# Reading a binder one swap at a time: a minibinder against a DUF1573 domain protein

The target is a DUF1573 domain-containing protein from Mycobacteriaceae, and the sequence used here may be just one domain of it. The binder is an 82-residue helical minibinder. Every structure and every verdict below comes from computation, and nothing has been measured at the bench.

Target sequence: MPSVEPYGTVPEAARISLTINGIPSHTVTAGGPPTEVEVTLCNDSAVAYPQVGVVLVLSHCSCAPGPLSIPTGSVERFDDAAASWIPVTPATAGTGMDFLAGYSNVRELPKGKTTTMRYRIALDASMTAGEGGVEAVAVTPEPLNQIGSAELSFAVVT

Starting binder sequence: MSLKERVRKIVKEDPDYQKKLVELANEQLKKIEKYGKVDEDMKEFADEILYFIDNYPEFLISPVRDYLKQVAERIKEVYENQ

In the starting model, the binder's helix 4 does much of the work. Its Ser62 hydrogen-bonds to the target's Glu135 and Gln146, Pro63 packs on Val57 and Val137, and Tyr67 reaches Ile70 and Thr95. Near the end of that helix, Gln70 and Arg74 cover the target's His60, Pro67 and Leu68. Helix 2 adds Gln18, Lys19 and Leu29 against three target leucines, while the binder's Phe52 and Phe59 sit by the target's N-terminal stretch. One feature looks awkward: the binder's Asp66 lies close to the target's Glu135, and both are negative.

Each trial is compared with the baseline, meaning the best design so far.

## Trial 1: Q70H

The first swap is on helix 4, where the binder's Gln70 packs on the target's His60. Histidine is also polar, but it carries an aromatic ring.

Briefly: Q70H and binding?

Prediction: Improves it. The new His70 still packs on the target's His60, and the binder's Tyr17 gains contact with Tyr7, though Tyr67 loses Thr95. A flat ring may simply suit a histidine neighbor better. Q70H joins the baseline.

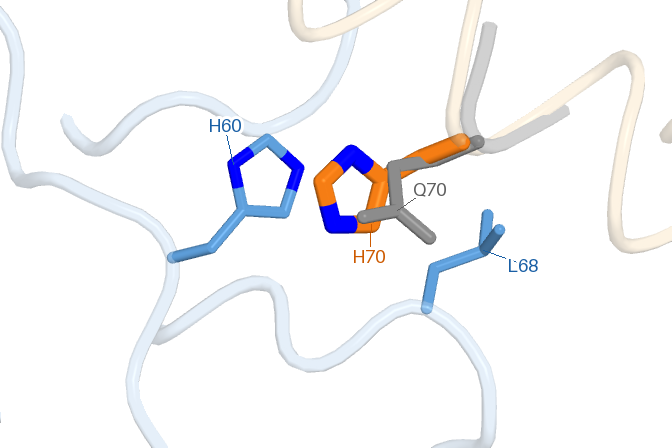
Close-up of Q70H, with the old side chain gray, the new one orange, and the target's His60 and Leu68 blue. Here and below, any dashes link polar atoms that lie close in one sampled model; the discussion ignores those that don't recur across predictions.

## Trial 2: S62Y and Y67W

Both swaps fall on helix 4. The binder's Ser62 hydrogen-bonds to the target's Glu135 and Gln146, with a further backbone bond to Gln146, and Tyr67 packs on Ile70. Each position receives a larger aromatic residue.

After S62Y and Y67W, does the binder hold the target more or less avidly?

Prediction: Less avidly, by a large margin. The model no longer places the binder reliably, so there are no new contacts to interpret. The bulk added at position 62 could be the problem, but this pair cannot separate the two swaps. The baseline stays.

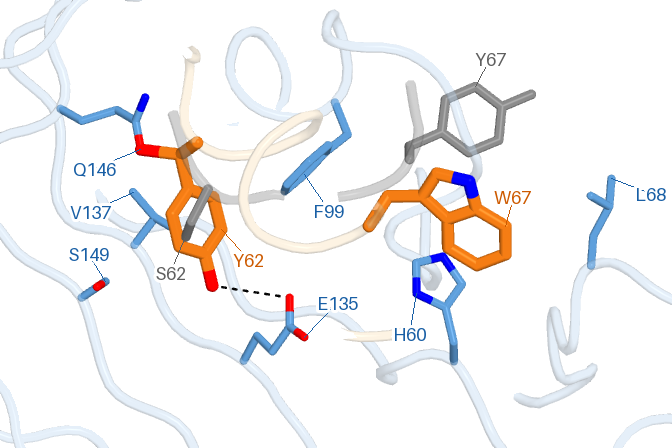
Close-up of S62Y and Y67W with the target's His60, Leu68, Phe99, Glu135, Val137, Gln146 and Ser149.

## Trial 3: N26E and H70R

The binder's Asn26, on helix 2, has no steady contact with the target. His70 packs on the target's His60. The swaps bring in a negative charge at 26 and a long, positive side chain at 70.

Any binding benefit from N26E and H70R?

Prediction: No benefit, no harm. Glu26 still finds no steady partner. Arg70 only grazes His60, Leu68 and Ser69, and the binder's Lys19 loses Leu100. Arginine stays polar beside His60, which may be enough here. The baseline is unchanged.

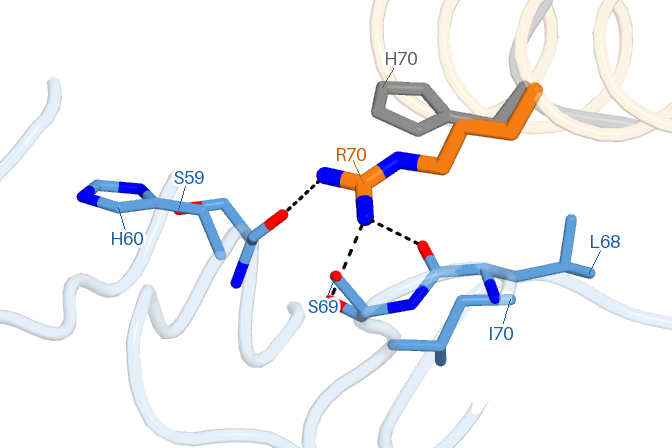
Close-up of H70R with the target's Ser59, His60, Leu68, Ser69 and Ile70.

## Trial 4: S62Y

Here S62Y is tried by itself. The binder's Ser62 is small and polar, and it hydrogen-bonds to the target's Glu135 and Gln146.

Should S62Y be avoided?

Prediction: Yes, binding drops, and steeply. Once more the model gives no dependable placement. With no partner swap to share the blame, the loss belongs to S62Y, probably because a bulky ring does not fit where a small serine did. The baseline stays.

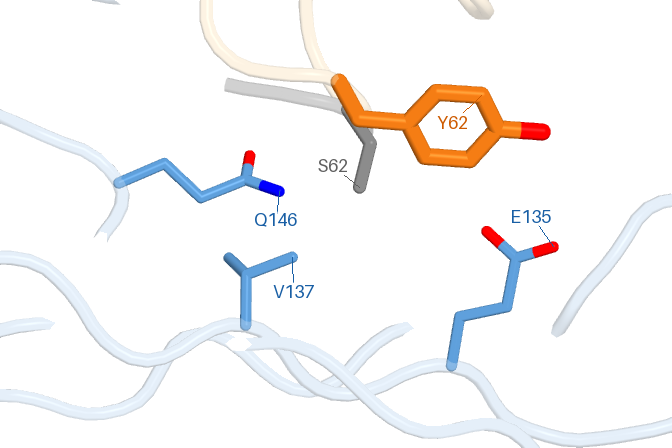
Close-up of S62Y with the target's Glu135, Val137 and Gln146.

## Trial 5: E58D

The binder's Glu58 sits in a loop and makes only slight contact with the target's Gly8. Aspartate keeps the negative charge on a shorter side chain.

In the computational model, does E58D tighten or loosen the complex with the target?

Prediction: Neither; the complex holds about as well as before. Asp58 makes the same light contact with Gly8. With the charge kept and so little contact at stake, a flat result is unsurprising. The baseline stays.

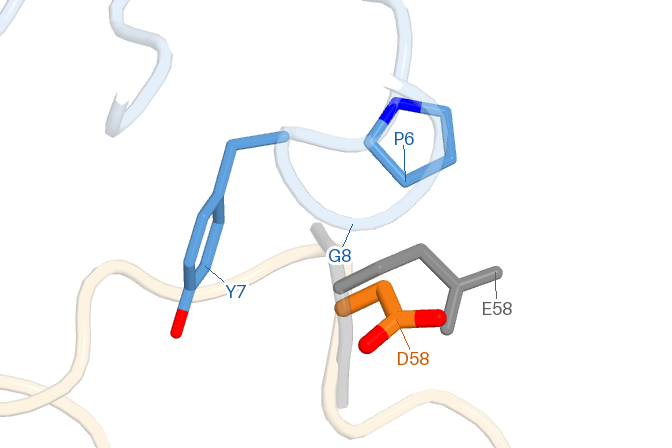
Close-up of E58D with the target's Pro6, Tyr7 and Gly8.

## Trial 6: K12I and E48Y

The binder's Lys12, on helix 1, grazes the target's Ser3, while Glu48, on helix 3, has no steady contact. Both swaps replace a charged residue with a more hydrophobic one.

Please excuse the basic question, but what do K12I and E48Y do to affinity for the target?

Prediction: They leave it alone. Ile12 still only grazes Ser3, and Tyr48 finds no steady partner. The binder's His70 does pick up Leu68, without a visible payoff. Both positions appear to lie at the margin of the interface, where side-chain chemistry counts for less. The baseline stays.

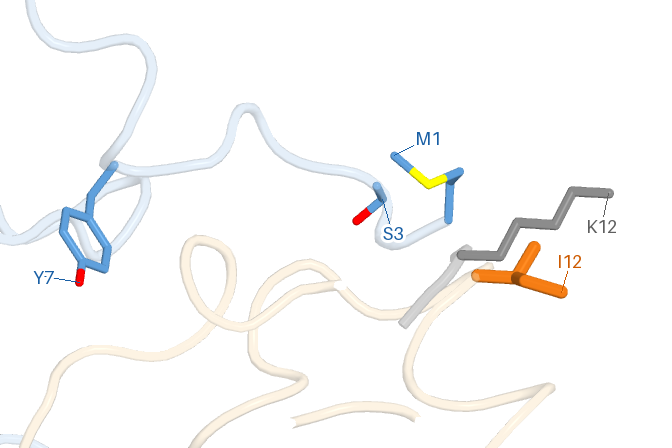
Close-up of K12I with the target's Met1, Ser3 and Tyr7.

## Trial 7: L29Y and F59K

The binder's Leu29, on helix 2, packs on the target's Leu68. Phe59, in a loop, packs on Glu5, Pro6 and Tyr7. The first swap adds a ring with a hydroxyl; the second trades a ring for a positive charge.

Briefly: L29Y and F59K, and binding?

Prediction: Improves it. Tyr29 keeps its packing on Leu68, whereas Lys59 is left with a faint touch on Tyr7. Elsewhere, the binder's Gln18 side chain hydrogen-bonds to Leu144's backbone, Val22 reaches Met97 and Tyr67 reaches Gly94. Those gains may outweigh what is lost at 59, but the credit cannot be divided between the swaps. Both enter the baseline.

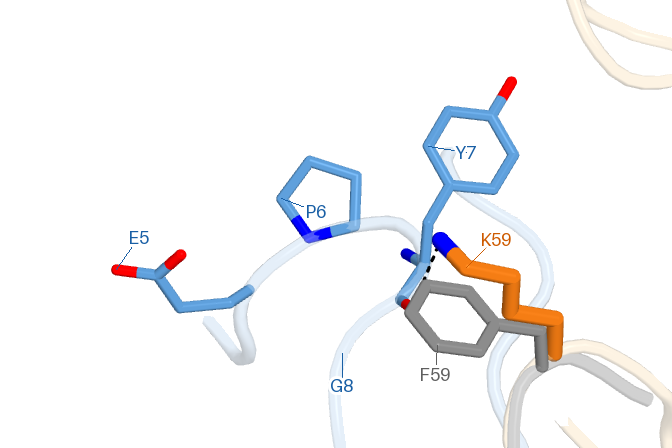
Close-up of F59K with the target's Glu5, Pro6, Tyr7 and Gly8.

## Trial 8: S62Y

The same serine swap is now tried on the updated baseline, where the binder's Ser62 still bonds to the target's Glu135 and Gln146.

After S62Y, does the binder hold the target more or less avidly?

Prediction: Less avidly, again by a wide margin. This time the contacts can be seen. Tyr62 packs on Ser3 and Val4 and keeps its backbone bond to Gln146, but the bond to Glu135 is gone and the whole pose shifts. Tyrosine's size again seems the likeliest cause. The baseline stays.

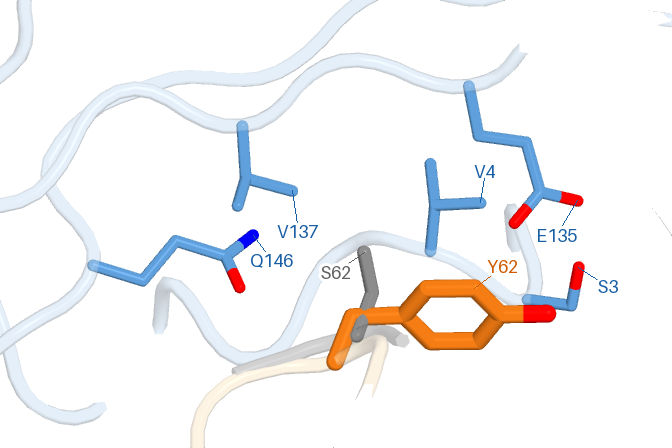
Close-up of S62Y with the target's Ser3, Val4, Glu135, Val137 and Gln146.

## Trial 9: N26Q

The binder's Asn26 now lightly touches the target's Thr95. Glutamine has the same amide group on a longer side chain.

Any binding benefit from N26Q?

Prediction: No benefit, no harm. Gln26 brushes Ala93 and Met97 instead, and the binder's Tyr29 gains Pro67. One faint contact gives way to others, with the same polar chemistry. The baseline stays.

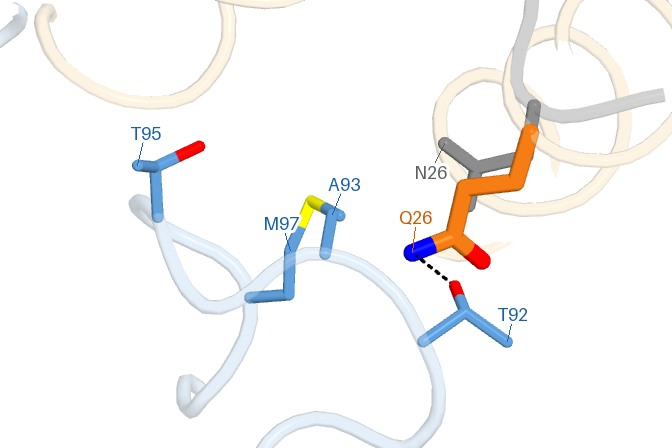
Close-up of N26Q with the target's Thr92, Ala93, Thr95 and Met97.

## Trial 10: V22I, E23K, Y29E and E58Q

Three of these swaps are on helix 2. The binder's Val22 packs on the target's Met97, Glu23 grazes it, and Tyr29 packs on Leu68. In the loop, Glu58 now packs on Gly8 and Thr9.

Should V22I, E23K, Y29E and E58Q be avoided?

Prediction: Yes, as a set; binding drops sharply. Ile22 keeps Met97, but Lys23 and Glu29 have no steady contact, and Gln58 barely meets Gly8. A charged Glu29 is a poor match for the greasy Leu68, which may contribute, though four swaps at once leave the blame shared. The baseline stays.

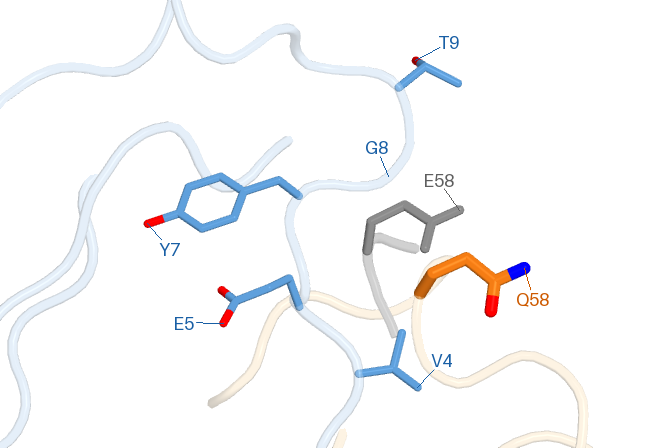
Close-up of E58Q with the target's Val4, Glu5, Tyr7, Gly8 and Thr9.

## Trial 11: K19M, V22W, N26Y and I61T

The binder's Lys19 packs on the target's Met97 and Leu100, Val22 on Met97, and Asn26 grazes Thr95. Ile61, in the loop before helix 4, packs on Val139, Leu144 and Gln146.

In the computational model, do K19M, V22W, N26Y and I61T tighten or loosen the complex with the target?

Prediction: They loosen it badly. No trustworthy placement emerges, so the new contacts are unknown. Two large rings on helix 2 may crowd the interface, but no single swap can be singled out. The baseline stays.

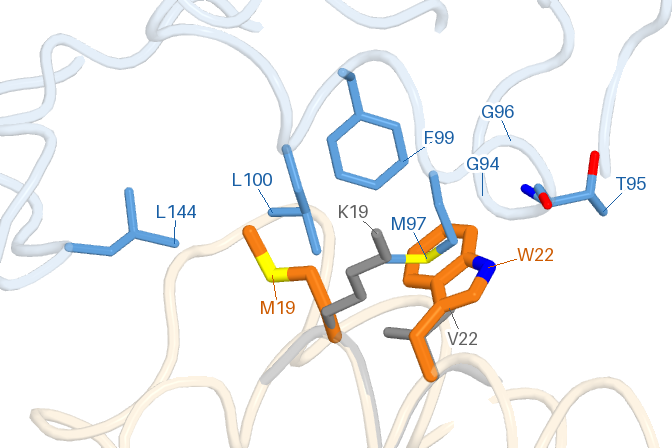
Close-up of V22W and K19M, the variant laid onto the earlier design's pose, with the target's Gly94, Thr95, Gly96, Met97, Phe99, Leu100 and Leu144.

## Trial 12: K19R, E58D, K59A and H70R

The binder's Lys19 packs on the target's Met97 and Leu100, Glu58 on Gly8 and Thr9, and Lys59 lightly touches Tyr7. His70 hydrogen-bonds to His60 and packs on it and Leu68.

Please excuse the basic question, but what do K19R, E58D, K59A and H70R do to affinity for the target?

Prediction: Together they raise it. Asp58 hydrogen-bonds to Thr9, Ala59 packs on Tyr7, and Arg70 keeps both its bond and its packing with His60. The binder's Phe52 also reaches Tyr7, and Val11's backbone bonds to it. Arg19, by contrast, loses its steady contacts. The small, nonpolar Ala59 may help the loop settle against Tyr7, but the gain belongs to the set. All four swaps enter the baseline.

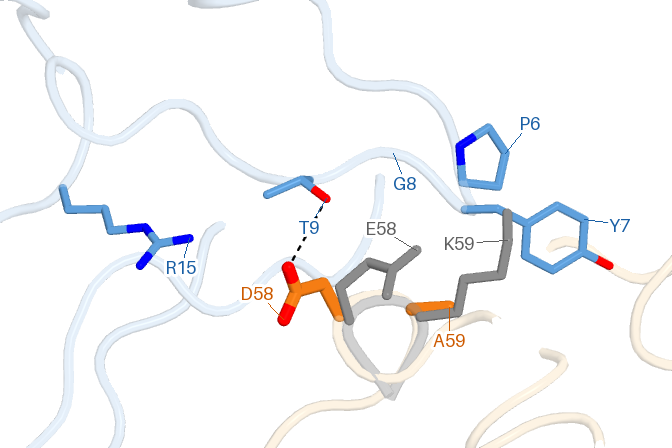
Close-up of E58D and K59A with the target's Pro6, Tyr7, Gly8, Thr9 and Arg15.

## Trial 13: D58E

This swap reverses one of those changes. The binder's Asp58 hydrogen-bonds to the target's Thr9 and packs on it.

Briefly: D58E and binding?

Prediction: No effect to speak of. Glu58 still packs on Thr9 and forms a salt bridge with the target's Arg15, while the Thr9 hydrogen bond disappears and the binder's Phe52 loses Tyr7. One polar interaction seems to stand in for another. The baseline stays.

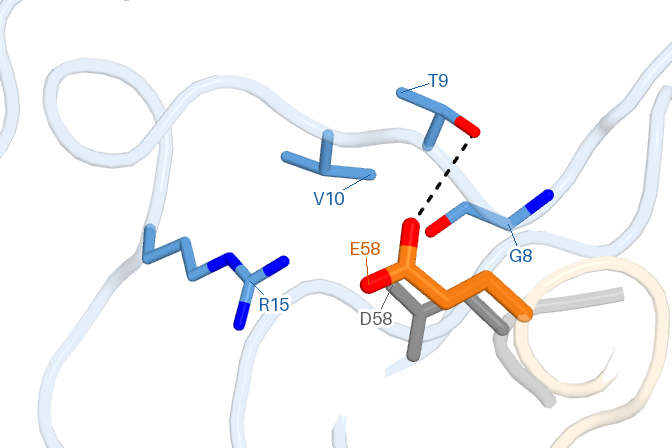
Close-up of D58E with the target's Gly8, Thr9, Val10 and Arg15.

## Trial 14: N26I, V64I, Y67L and R70T

The binder's Asn26 grazes the target's Thr92. On helix 4, Val64 packs on Met97 and Phe99, Tyr67 on Ile70 and Ala93, and Arg70 bonds to and packs on His60.

After N26I, V64I, Y67L and R70T, does the binder hold the target more or less avidly?

Prediction: Less avidly; the loss is plain, if not among the steepest. Thr70 keeps His60 and adds Leu68, but Ile64 moves to Leu100, Leu67 merely grazes Met97, and the pose shifts. Losing tyrosine's broad ring at 67 may matter, although the four swaps are not separated. The baseline stays.

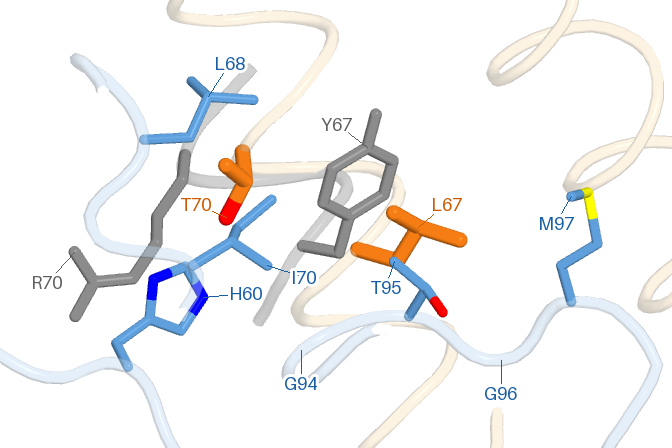
Close-up of Y67L and R70T with the target's His60, Leu68, Ile70, Gly94, Thr95, Gly96 and Met97.

## Trial 15: Q18L, V22L, F52V and R70Y

The binder's Gln18 side chain bonds to the backbone of the target's Leu144 and packs on that residue. Val22 packs on Thr92, Phe52 on Tyr7, and Arg70 bonds to and packs on His60.

Any binding benefit from Q18L, V22L, F52V and R70Y?

Prediction: None. The set is a serious liability. Leu18 still packs on Leu144 but cannot make the hydrogen bond, Leu22 turns to Phe99 and Leu100, Val52 has no steady contact, and Tyr70 packs on Leu68 rather than His60. The binder settles in a different pose. Lost polar contacts are a plausible part of the cause, with no one swap isolated. The baseline stays.

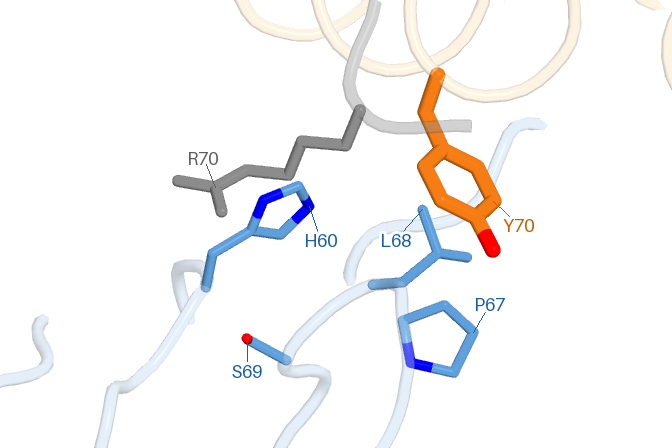
Close-up of R70Y with the target's His60, Pro67, Leu68 and Ser69.

## Trial 16: Y67W and R70H

The binder's Tyr67 packs on the target's Ile70 and Ala93, and Arg70 bonds to and packs on His60. Tryptophan is larger than tyrosine, and histidine is shorter than arginine.

Should Y67W and R70H be avoided?

Prediction: Yes, as a pair; binding drops heavily. His70 keeps its bond to His60 and adds Leu68, so that corner looks intact. Trp67 moves to Thr95 and Gly96, the binder's Pro63 loses Val57, and the pose shifts. Tryptophan's extra bulk is the likelier culprit, but the pair leaves that unproven. The baseline stays.

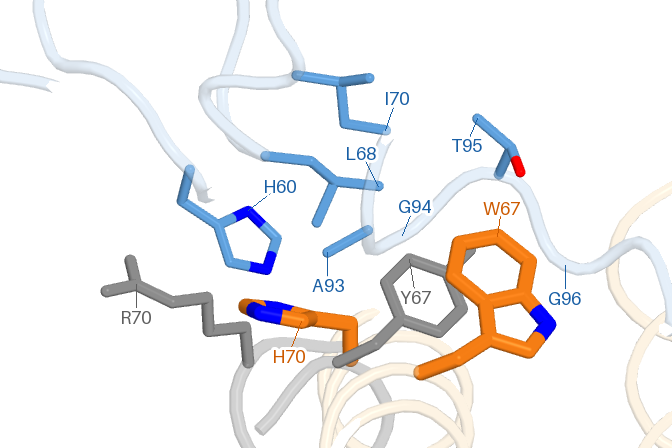
Close-up of Y67W and R70H with the target's His60, Leu68, Ile70, Ala93, Gly94, Thr95 and Gly96.

## The design that comes out on top

The best design is the one from trial 12. It differs from the start by K19R, L29Y, E58D, F59A and Q70R, and its predicted binding is far better.

Final binder sequence: MSLKERVRKIVKEDPDYQRKLVELANEQYKKIEKYGKVDEDMKEFADEILYFIDNYPDALISPVRDYLKRVAERIKEVYENQ

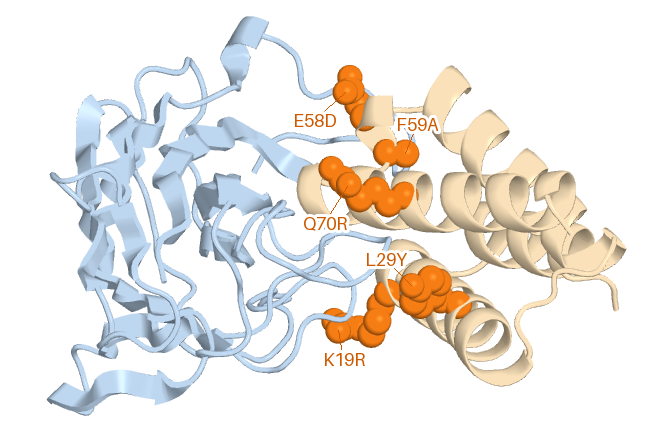
The whole final complex, with the target pale blue, the binder pale orange, and the side chains that differ from the start shown as orange spheres.

## What this target wants from a binder

The clearest lesson concerns position 62. The predictions favor a small, polar serine there, beside the target's Glu135 and Gln146. Tyrosine fails badly on its own against two different baselines.

Position 70 wants a polar side chain that can engage the target's His60. Histidine improves on glutamine, and arginine also serves well. Threonine and tyrosine appear only in losing sets, so the case against them is weaker. At 67, tyrosine is the safe choice against Ile70 and Ala93; leucine and tryptophan both lose, though always in company.

On helix 2, the model favors Gln18 for its bond to Leu144's backbone, and a modest valine at 22. Tyrosine at 29 suits Leu68, while glutamate there loses that contact. These preferences all rest on combined swaps. Position 26 tolerates glutamine, and apparently glutamate, with little change.

Around the target's Tyr7 and Thr9, an acidic residue at 58 works whether it is aspartate or glutamate. A small alanine at 59 belongs to the best set, next to Phe52, which also packs on Tyr7. Ile61 and Pro63 supply nonpolar packing beside Ser62, and are best left alone unless tested singly.

What the predictions caution against is bulk at position 62, and probably at 67, as well as charge facing Leu68. They also show that keeping a contact is no guarantee: several losing designs hold on to His60 while the rest of the pose slips.